This design campaign was directed at cyclic pyranopterin monophosphate synthase from Corynebacterium efficiens.

Target sequence: MSELTHVRADGSAHMVDVTAKAETSRTAVAEGFVRTRADVVDKLFTADLPKGDALPVARVAGIMGAKKTPEIIPLCHPLPLGKITVDFERLPDGVRIEASVKTRGVTGVEMEALTAVTTAALTVYDMIKAVDKMAVIDGVRVLAKTGGKSGDWSV
Starting binder, a 70-residue minibinder: SPIMDLFRTFLYFGGMTQAEFLFNFVDVALSMGLDDVSDEEYEEVARKLKEEYPDDIDFTAEDIRRLFRR

The two are predicted to dock like this:
């Protein structure tokens, strides 16, 4: 039988584990890259691709991907996700994708941030593959996480 | 309008049922922080949704507003 009690002055019952059950604001940030030719980067950032403007489509795909993480990663449990951002940075040899995911929950959201980045990257790849099928998705990693009892970290 | 830009992005996807479209659109909008939607924007979403799904149930602006306030 699990029993929660708030009476600590008694010195006898210690079933309260507020930290283990407390919902906290948690954030994770991840990045990834799609590497391609400079002329393709131009088309990507000027919306001059055969399928149109890839970046808005990839942003939405990343957000939807984050929300579907427990359907893709079998050991991830559903979490109530708050704000999700997916941003793109132009590079001479590609596009950098950065995703930030927030939750109020009892576990971190690094898998959701990674899923957002990878789904957005796959979408960019799909949108550019007609003009560069040799594009490479690489450099996918967690950059930072904040909140929770184990503390913040960043690379 | 960011809401109508998002709506147009969802139109581009294609292949969704009306329910899939509407609930995913609202869900993504809220995740993006686009939760301050005007009455005019609710009316426009309702109108455009009917144009895309002319044979399905009509969702009114009030129905859509309720989804944003879940």
């Amino acid at each position: 039988m699990s029993e929660l009690t708030h009476v600590r002055a008694d010195g006898s019952a210690h079933m309260v584990d507020v930290t283990a059950k407390a919902e906290t604001s948690r954030t994770a940030v991840a990045e990834g890259f799609v590497r391609t030719r400079a002329d393709v980067v131009d088309k990507l950032f000027t919306a001059d691709l055969p399928k149109g403007d890839a970046l808005p489509v990839a942003r939405v795909a990343g957000i939807m991907g984050a929300k579907k993480t427990p359907e893709i990663i079998p050991l991830c449990h559903p979490l109530p996700l708050g704000k999700i951002t997916v941003d793109f940075e132009r590079l001479p040899d590609g596009v950098r994708i950065e995703a930030s995911v927030k939750t109020r929950g009892v576990t971190g959201v690094e898998m959701e941030a990674l899923t957002a980045v990878t789904t957005a990257a796959l979408t960019v790849y799909d949108m550019i593959k007609a003009v560069d099928k040799m594009a490479v998705i690489d450099g996918v990693r967690v950059l930072a996480k904040t909140g929770g009892k184990s503390g913040d970290w960043s690379v | 309008s960011p809401i109508m830009d998002l709506f147009r992005t969802f139109l581009y996807f294609g292949g969704m049922t009306q329910a899939e479209f509407l609930f995913n659109f609202v869900d993504v909008a809220l995740s993006m922080g686009l939760d301050d939607v005007s009455d005019e924007e609710y009316e426009e979403v309702a109108r455009k949704l009917k144009e895309e799904y002319p044979d399905d149930i009509d969702f009114t602006a009030e129905d859509i507003r309720r989804l944003f306030r879940r």

Every structure and every binding change described here comes from a computational model scoring predicted interfaces; none of it was measured.

The first design carried a single mutation, M32T, in the binder's second helix. It was a poorer predicted binder than the template, which at this point was the starting design, and the template was kept. Met32 had packed its long, flexible side chain against the target's Ile63. With Thr32 the model no longer settled on a trustworthy placement, so no new contacts can be read. A likely reason is that threonine, shorter and partly polar, offers a greasy residue like Ile63 much less to pack against.

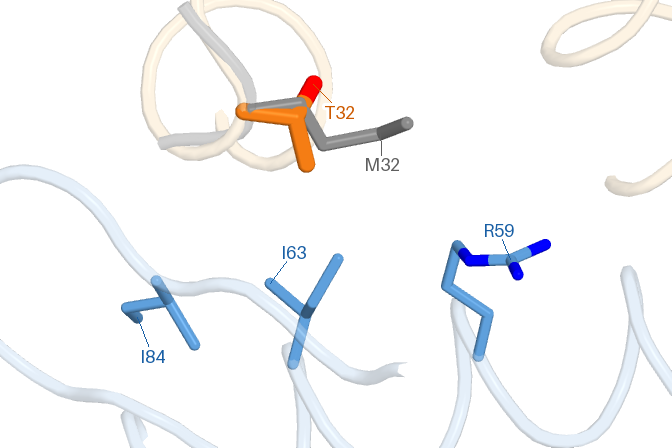
Close-up of M32T, with the old side chain in gray, the new one in orange and the target's Arg59, Ile63 and Ile84 in blue. In every panel, a dashed line is a polar contact in that particular model; the discussion ignores those that don't recur across predictions.

The next design combined T9E in helix 1 with S31R in helix 2. Predicted affinity fell by a large margin, and neither mutation was kept. In the template, Thr9 packed on the target's Pro56, Val57 and Val60. Ser31 hydrogen-bonded to Lys67, lay against Ile84 and shared a backbone-to-backbone hydrogen bond with it. None of this could be read reliably in the variant. Both changes plausibly hurt: glutamate brings a negative charge to a hydrophobic patch, and arginine brings a bulky positive charge close to the positively charged Lys67. The pair was tested only together, so the damage can't be divided between them.

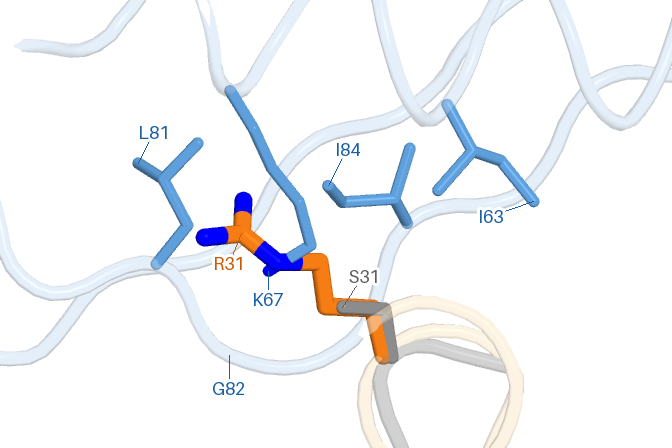
Close-up of S31R, laid onto the earlier design's pose, with the target's Ile63, Lys67, Leu81, Gly82 and Ile84.

F10V in helix 1 was then joined with M16Q in the loop that follows. This design is expected to reduce affinity, and the template stayed as it was. Phe10 had packed on the target's Val60 and Met64, whereas Val10 kept only a marginal touch on Val60. The binder's Phe13 picked up packing on Met64, which evidently did not make up the difference. Residue 16 had no steady contact before or after, so the visible loss is at position 10, where valine is probably too small to fill the space that phenylalanine had occupied. A contribution from M16Q can't be excluded.

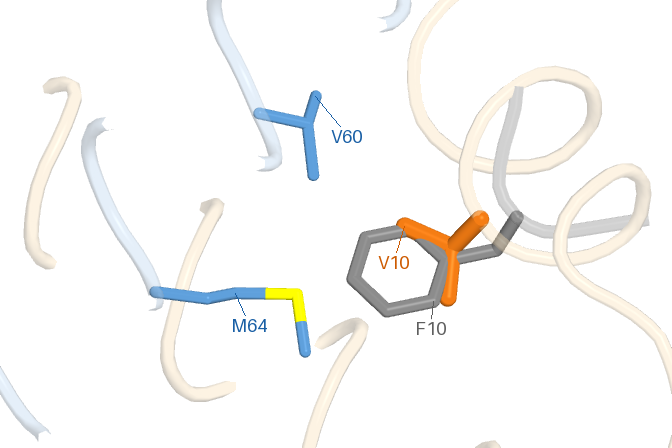
Close-up of F10V, with the target's Val60 and Met64.

Four mutations came together in the following design: Y12Q in helix 1, F13L in the loop after it, and V28L and S31P in helix 2. It was a far poorer predicted binder, and all four were dropped. They touched much of the interface at once. Tyr12 had hydrogen-bonded to the backbone of the target's Lys51 and packed on Val57; Phe13 had packed on Val57 and Val60; Val28 had packed on Val60, Ile63 and Met64; and Ser31 had made its contacts with Lys67 and Ile84. The model could not place the new side chains with any confidence. S31P is an obvious suspect, since proline has no backbone N-H to give and tends to disturb a helix, but a result from four simultaneous changes convicts none of them.

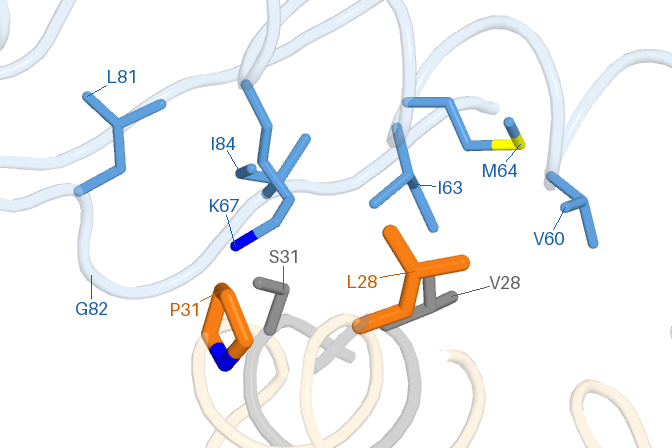
Close-up of V28L and S31P, with the target's Val60, Ile63, Met64, Lys67, Leu81, Gly82 and Ile84.

Two helix 2 residues changed in the next design, through D27Y and M32I. Predicted binding was greatly reduced, and the template was retained. Asp27 had packed on the target's Lys67 and formed a salt bridge with it, while Met32 had covered Ile63. No dependable arrangement emerged for Tyr27 or Ile32. Tyrosine is neutral and so cannot replace aspartate's charge pairing with lysine, which may account for part of the loss. The share owed to M32I, a swap of one hydrophobic residue for another, remains unknown.

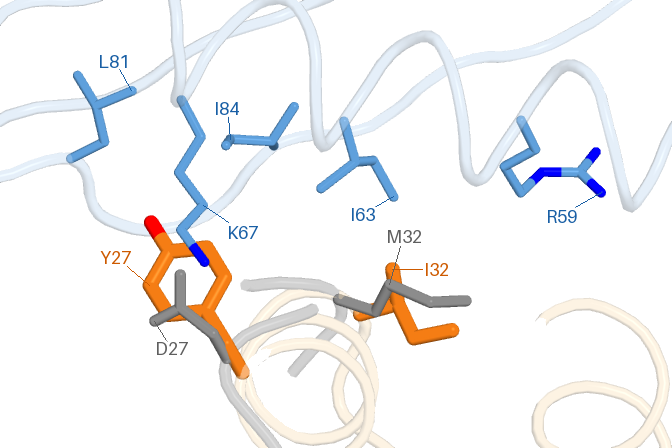
Close-up of D27Y and M32I, with the target's Arg59, Ile63, Lys67, Leu81 and Ile84.

F10Y was paired with D27S in the design after that. The combination is predicted to impair binding severely, and it went no further. Phe10's packing on Val60 and Met64 and Asp27's salt bridge with Lys67 were both put at risk, and the variant's own contacts were too uncertain to read. Tyrosine adds a polar hydroxyl to a ring that had faced hydrophobic residues, and serine carries no charge to pair with lysine. Either change could be harmful on those grounds, but this design alone does not show which mattered more.

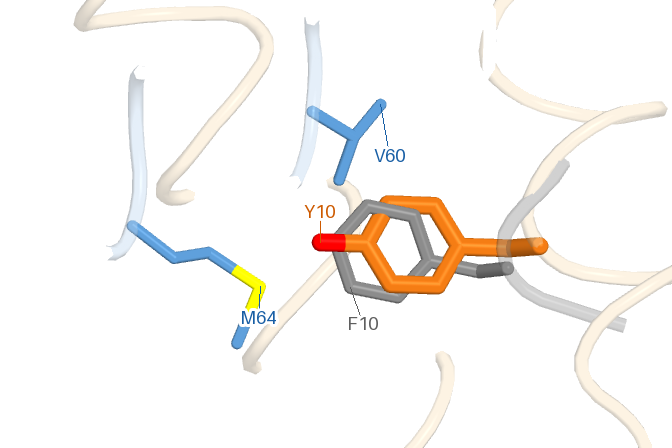
Close-up of F10Y, with the target's Val60 and Met64.

V28P was tested alone, in the middle of helix 2. Predicted affinity dropped sharply, and the template did not change. Val28 had sat against the target's Val60, Ile63 and Met64, a wholly hydrophobic group, and the model found no reliable placement for the proline variant. Proline is itself nonpolar, so lost greasiness is not the natural explanation. More probably the trouble lay in the backbone, because proline fits poorly inside a helix, and this helix carried several of the binder's contacts.

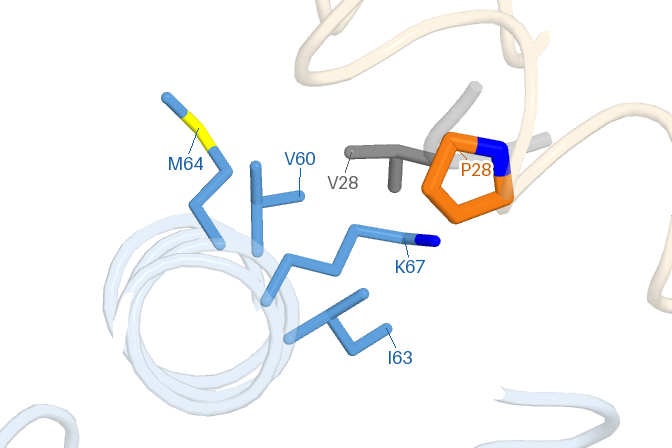
Close-up of V28P, laid onto the earlier design's pose, with the target's Val60, Ile63, Met64 and Lys67.

Y12F, another single mutation, removed only the hydroxyl group from a helix 1 side chain. Predicted binding was essentially unchanged, and the template was kept. Tyr12 had used its side chain to hydrogen-bond to the backbone of Lys51 and had also packed on Val57. Phe12 lost that hydrogen bond, as it had to, but held on to Val57 and gained packing on the target's Met127. The extra hydrophobic contact may have offset the lost polar one, which would suggest that the hydrogen bond was not decisive in the model.

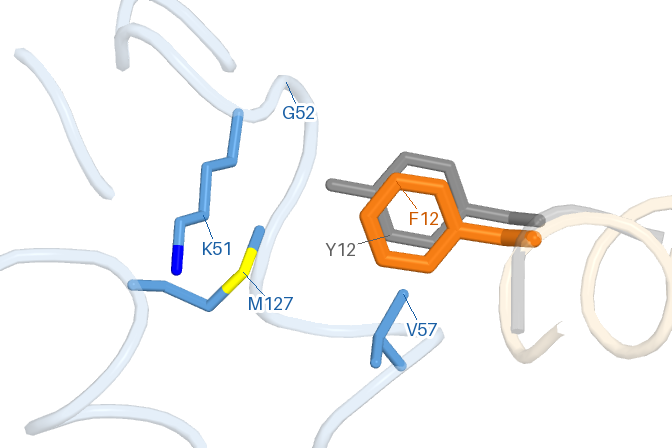
Close-up of Y12F, with the target's Lys51, Gly52, Val57 and Met127.

S31A in helix 2 was combined with I57E, in a loop away from the interface. Predicted affinity stayed about level, so the template was not replaced. Ala31 gave up the hydrogen bond to Lys67 but kept its packing on Ile84 and the backbone-to-backbone hydrogen bond there, which does not depend on the serine side chain. The binder's Asp27 also lost its salt bridge with Lys67. Residue 57 had no steady contact with the target in either form. The level result suggests that the polar contacts to Lys67 added little in the model, although an opposing effect from I57E could be hidden in it.

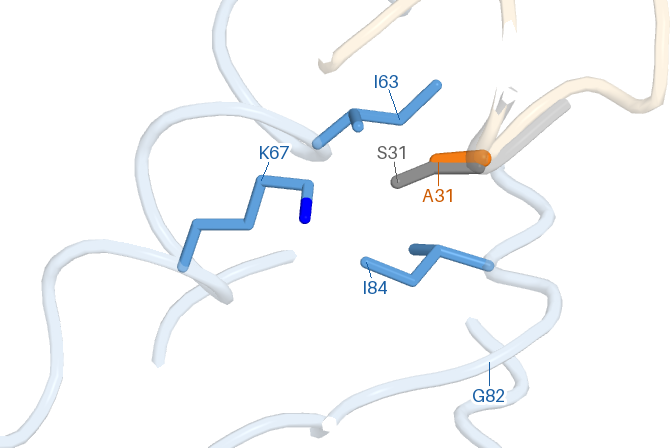
Close-up of S31A, with the target's Ile63, Lys67, Gly82 and Ile84.

F10Y returned, this time by itself. It was a poorer predicted binder than the template and was not adopted. Tyr10 still packed on Val60 but no longer on Met64. The added hydroxyl is a reasonable culprit, being polar in a place where the target offers hydrophobic side chains. The earlier pairing of F10Y with D27S had fared worse still against the same template, which hints that losing Asp27 did harm of its own.

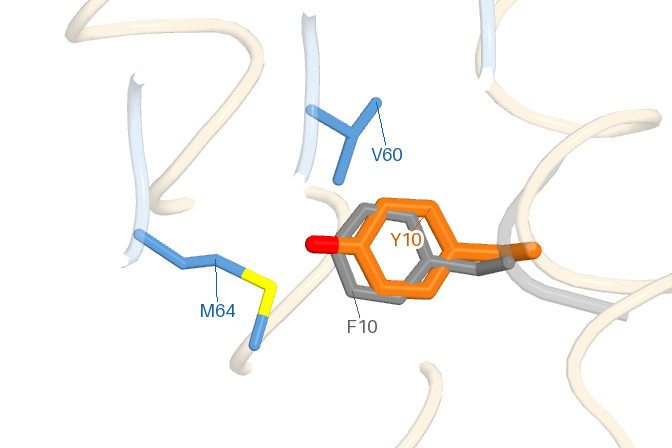
Close-up of F10Y as a single mutation, with the target's Val60 and Met64.

G14P changed one residue in the loop between helices 1 and 2. Predicted binding was improved, and the mutation became part of the template. Neither Gly14 nor Pro14 had a steady contact with the target, so the interface offers no direct explanation. Glycine is the most flexible residue and proline among the most rigid, so the gain may have come from a firmer loop beside the contact residues, though the contacts can't confirm it.

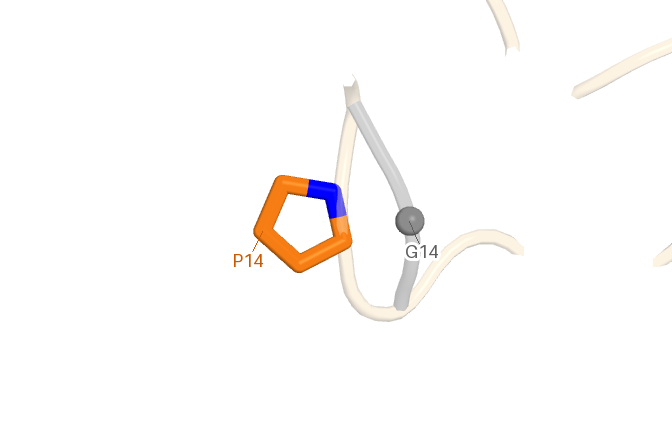
Close-up of G14P, where no target residue is close enough to be drawn.

On this updated template, F10E was tried with M16L. The design is expected to reduce affinity strongly, and neither mutation was carried forward. Phe10 had been packed on Val60 and Met64; Glu10 kept only a slight touch on Val60. Residue 16 went from grazing Met64 to having no steady contact, and Ser31 lost its packing on Ile84. A negative charge among hydrophobic residues is the most plausible cause, but M16L was present too and its effect was not isolated.

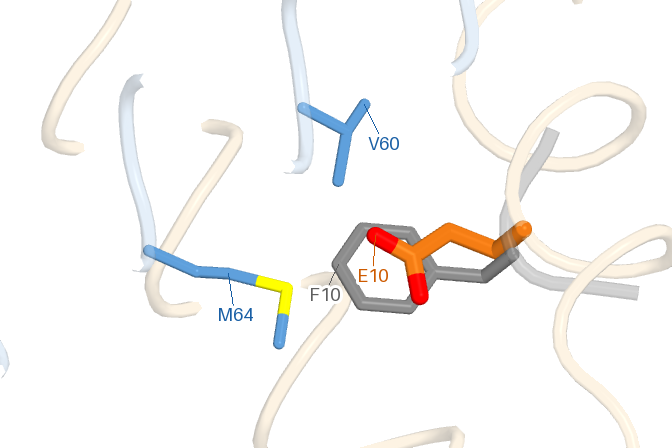
Close-up of F10E, with the target's Val60 and Met64.

K48L in helix 3 was then combined with I57E, the loop mutation seen earlier alongside S31A. This pair is expected to enhance affinity, and both changes joined the template. Neither position had a steady contact with the target before or after, so the contacts do not explain the gain. It may reflect a change in the binder's own folding or stability, but that is conjecture, and the two mutations can't be credited separately.

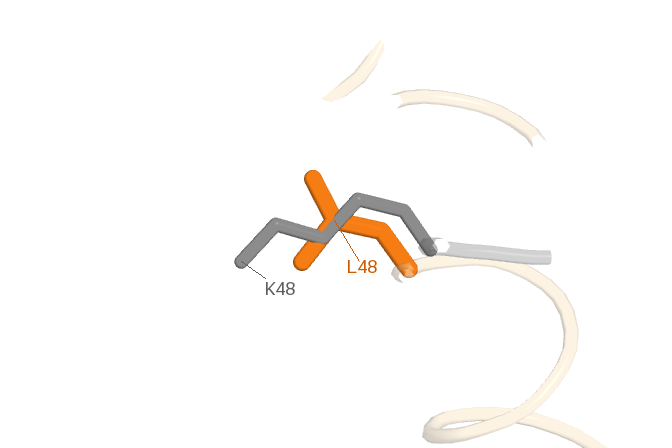
Close-up of K48L, where no target residue is close enough to be drawn.

V28L was next, now on its own. Predicted affinity fell steeply, and valine was retained. This happened even though Leu28 packed on Val60, Ile63 and Met64, one residue more than Val28 had reached in the current template. The cost appeared nearby: the binder's Phe10 lost its packing on Met64, and Asp27 lost its packing on Lys67. Leucine is larger than valine, so it may have claimed its extra contact by crowding its neighbors. The mutation had also been one of the four in the earlier failed combination, and this result makes it a likely contributor there.

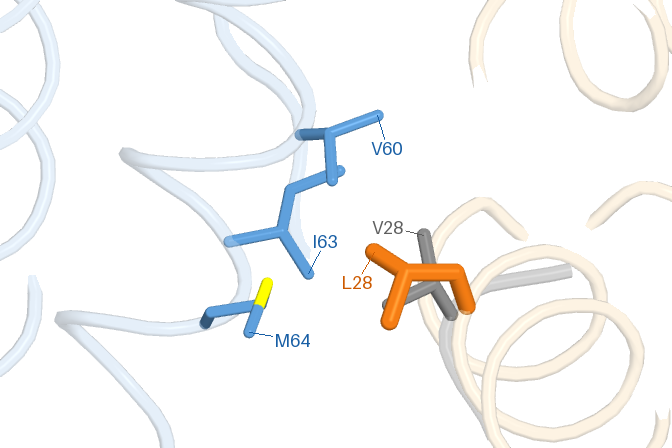
Close-up of V28L as a single mutation, with the target's Val60, Ile63 and Met64.

F7I and Y12Q, both in helix 1, were introduced together. The resulting design was a better predicted binder and became the template. Residue 7 had no steady contact with the target as either phenylalanine or isoleucine. Residue 12 only grazed Lys51 and Val57, as tyrosine in the current template and as glutamine afterward. Phe10 lost its packing on Met64, so the gain came despite a thinner set of contacts. The contacts do not explain it, and the credit belongs to the pair.

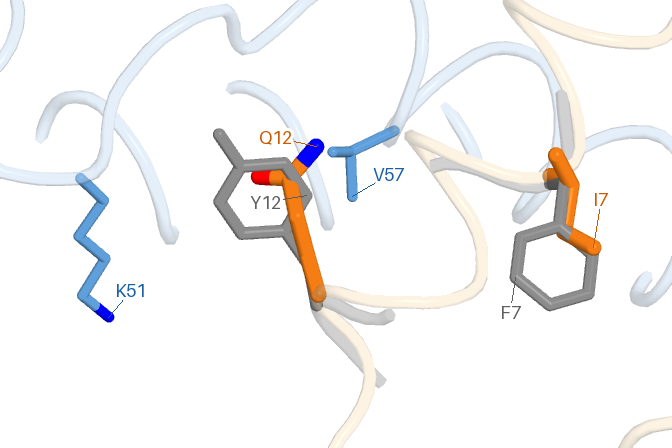
Close-up of Y12Q and F7I, with the target's Lys51 and Val57.

Four mutations followed in one design: F10M in helix 1, A19K and S31A in helix 2, and R69N in helix 4. Predicted binding was improved, and all four were carried into the template. Met10 packed on Val60 just as Phe10 had, which fits its being long, flexible and hydrophobic. Ala31 again lost the hydrogen bond to Lys67 while keeping Ile84 through both packing and the backbone. Asp27's salt bridge with Lys67 disappeared, while Phe13 gained packing on Met64. Residues 19 and 69 had no steady contact with the target. None of the four can be singled out as the source of the gain.

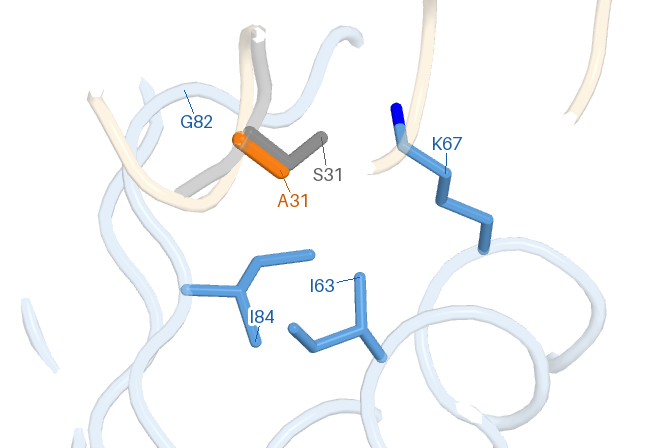
Close-up of S31A, with the target's Ile63, Lys67, Gly82 and Ile84.

T9F put a large aromatic side chain near the start of the binder's contact surface in helix 1. It is predicted to impair binding badly, and threonine stayed. Phe9 packed on Pro56, Val57 and Val60, whereas Thr9 had reached only the first two. In exchange, Phe13 lost its packing on Met64. As with V28L, the bulkier residue touched more of the target itself while a neighbor lost a contact, so its size is the probable problem.

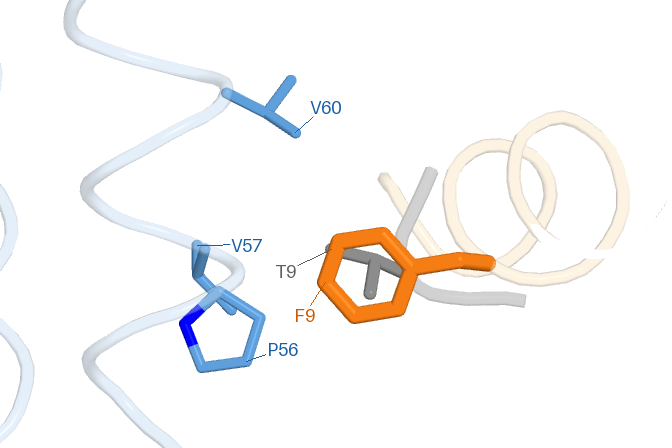
Close-up of T9F, with the target's Pro56, Val57 and Val60.

The best design overall was therefore the template that T9F failed to improve. It carried F7I, F10M, Y12Q, G14P, A19K, S31A, K48L, I57E and R69N, and its predicted affinity was far above that of the starting design.

Final binder: SPIMDLIRTMLQFPGMTQKEFLFNFVDVALAMGLDDVSDEEYEEVARLLKEEYPDDEDFTAEDIRRLFNR

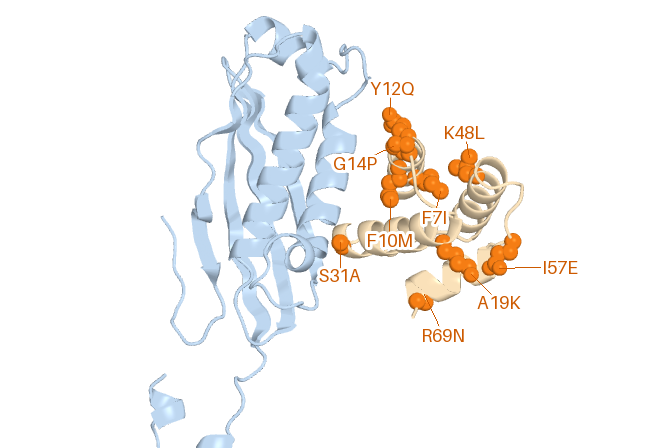
The whole final complex, with the target in pale blue, the binder in pale orange, and the side chains that differ from the starting design shown as orange spheres.

What the predictions favor against this target is a compact, mostly hydrophobic surface built from helix 1, the loop after it and helix 2. It should cover Pro56, Val57, Val60, Ile63 and Met64, and reach Ile84 at its edge. Position 9 favored a small side chain: threonine served, phenylalanine alone was strongly unfavorable, and glutamate failed in a pair. Position 10 called for a sizable, nonpolar residue. Phenylalanine and methionine both worked, tyrosine was poorer, and valine and glutamate did badly in pairs. Position 13 is best left as phenylalanine, though its only replacement, leucine, was tested among other changes.

In helix 2, position 28 was the most exacting, with valine clearly preferred over leucine and proline. Position 32 favored methionine over threonine; isoleucine was tried only in a failed pair. At position 31, alanine was tolerated, and the contact worth protecting appears to be the backbone hydrogen bond to Ile84. Arginine and proline there appeared only in failed combinations. Aspartate is the prudent choice at position 27, facing Lys67, although designs that lost its salt bridge still held level or improved.

Position 12 was more forgiving, accepting phenylalanine and, alongside F7I, glutamine. The main things to avoid are charge in the hydrophobic patch, proline within helix 2, and added bulk at positions 9 and 28, where extra contacts came with worse predictions. Finally, changes away from the interface deserve attention: G14P alone, and K48L with I57E, improved the predictions without touching the target.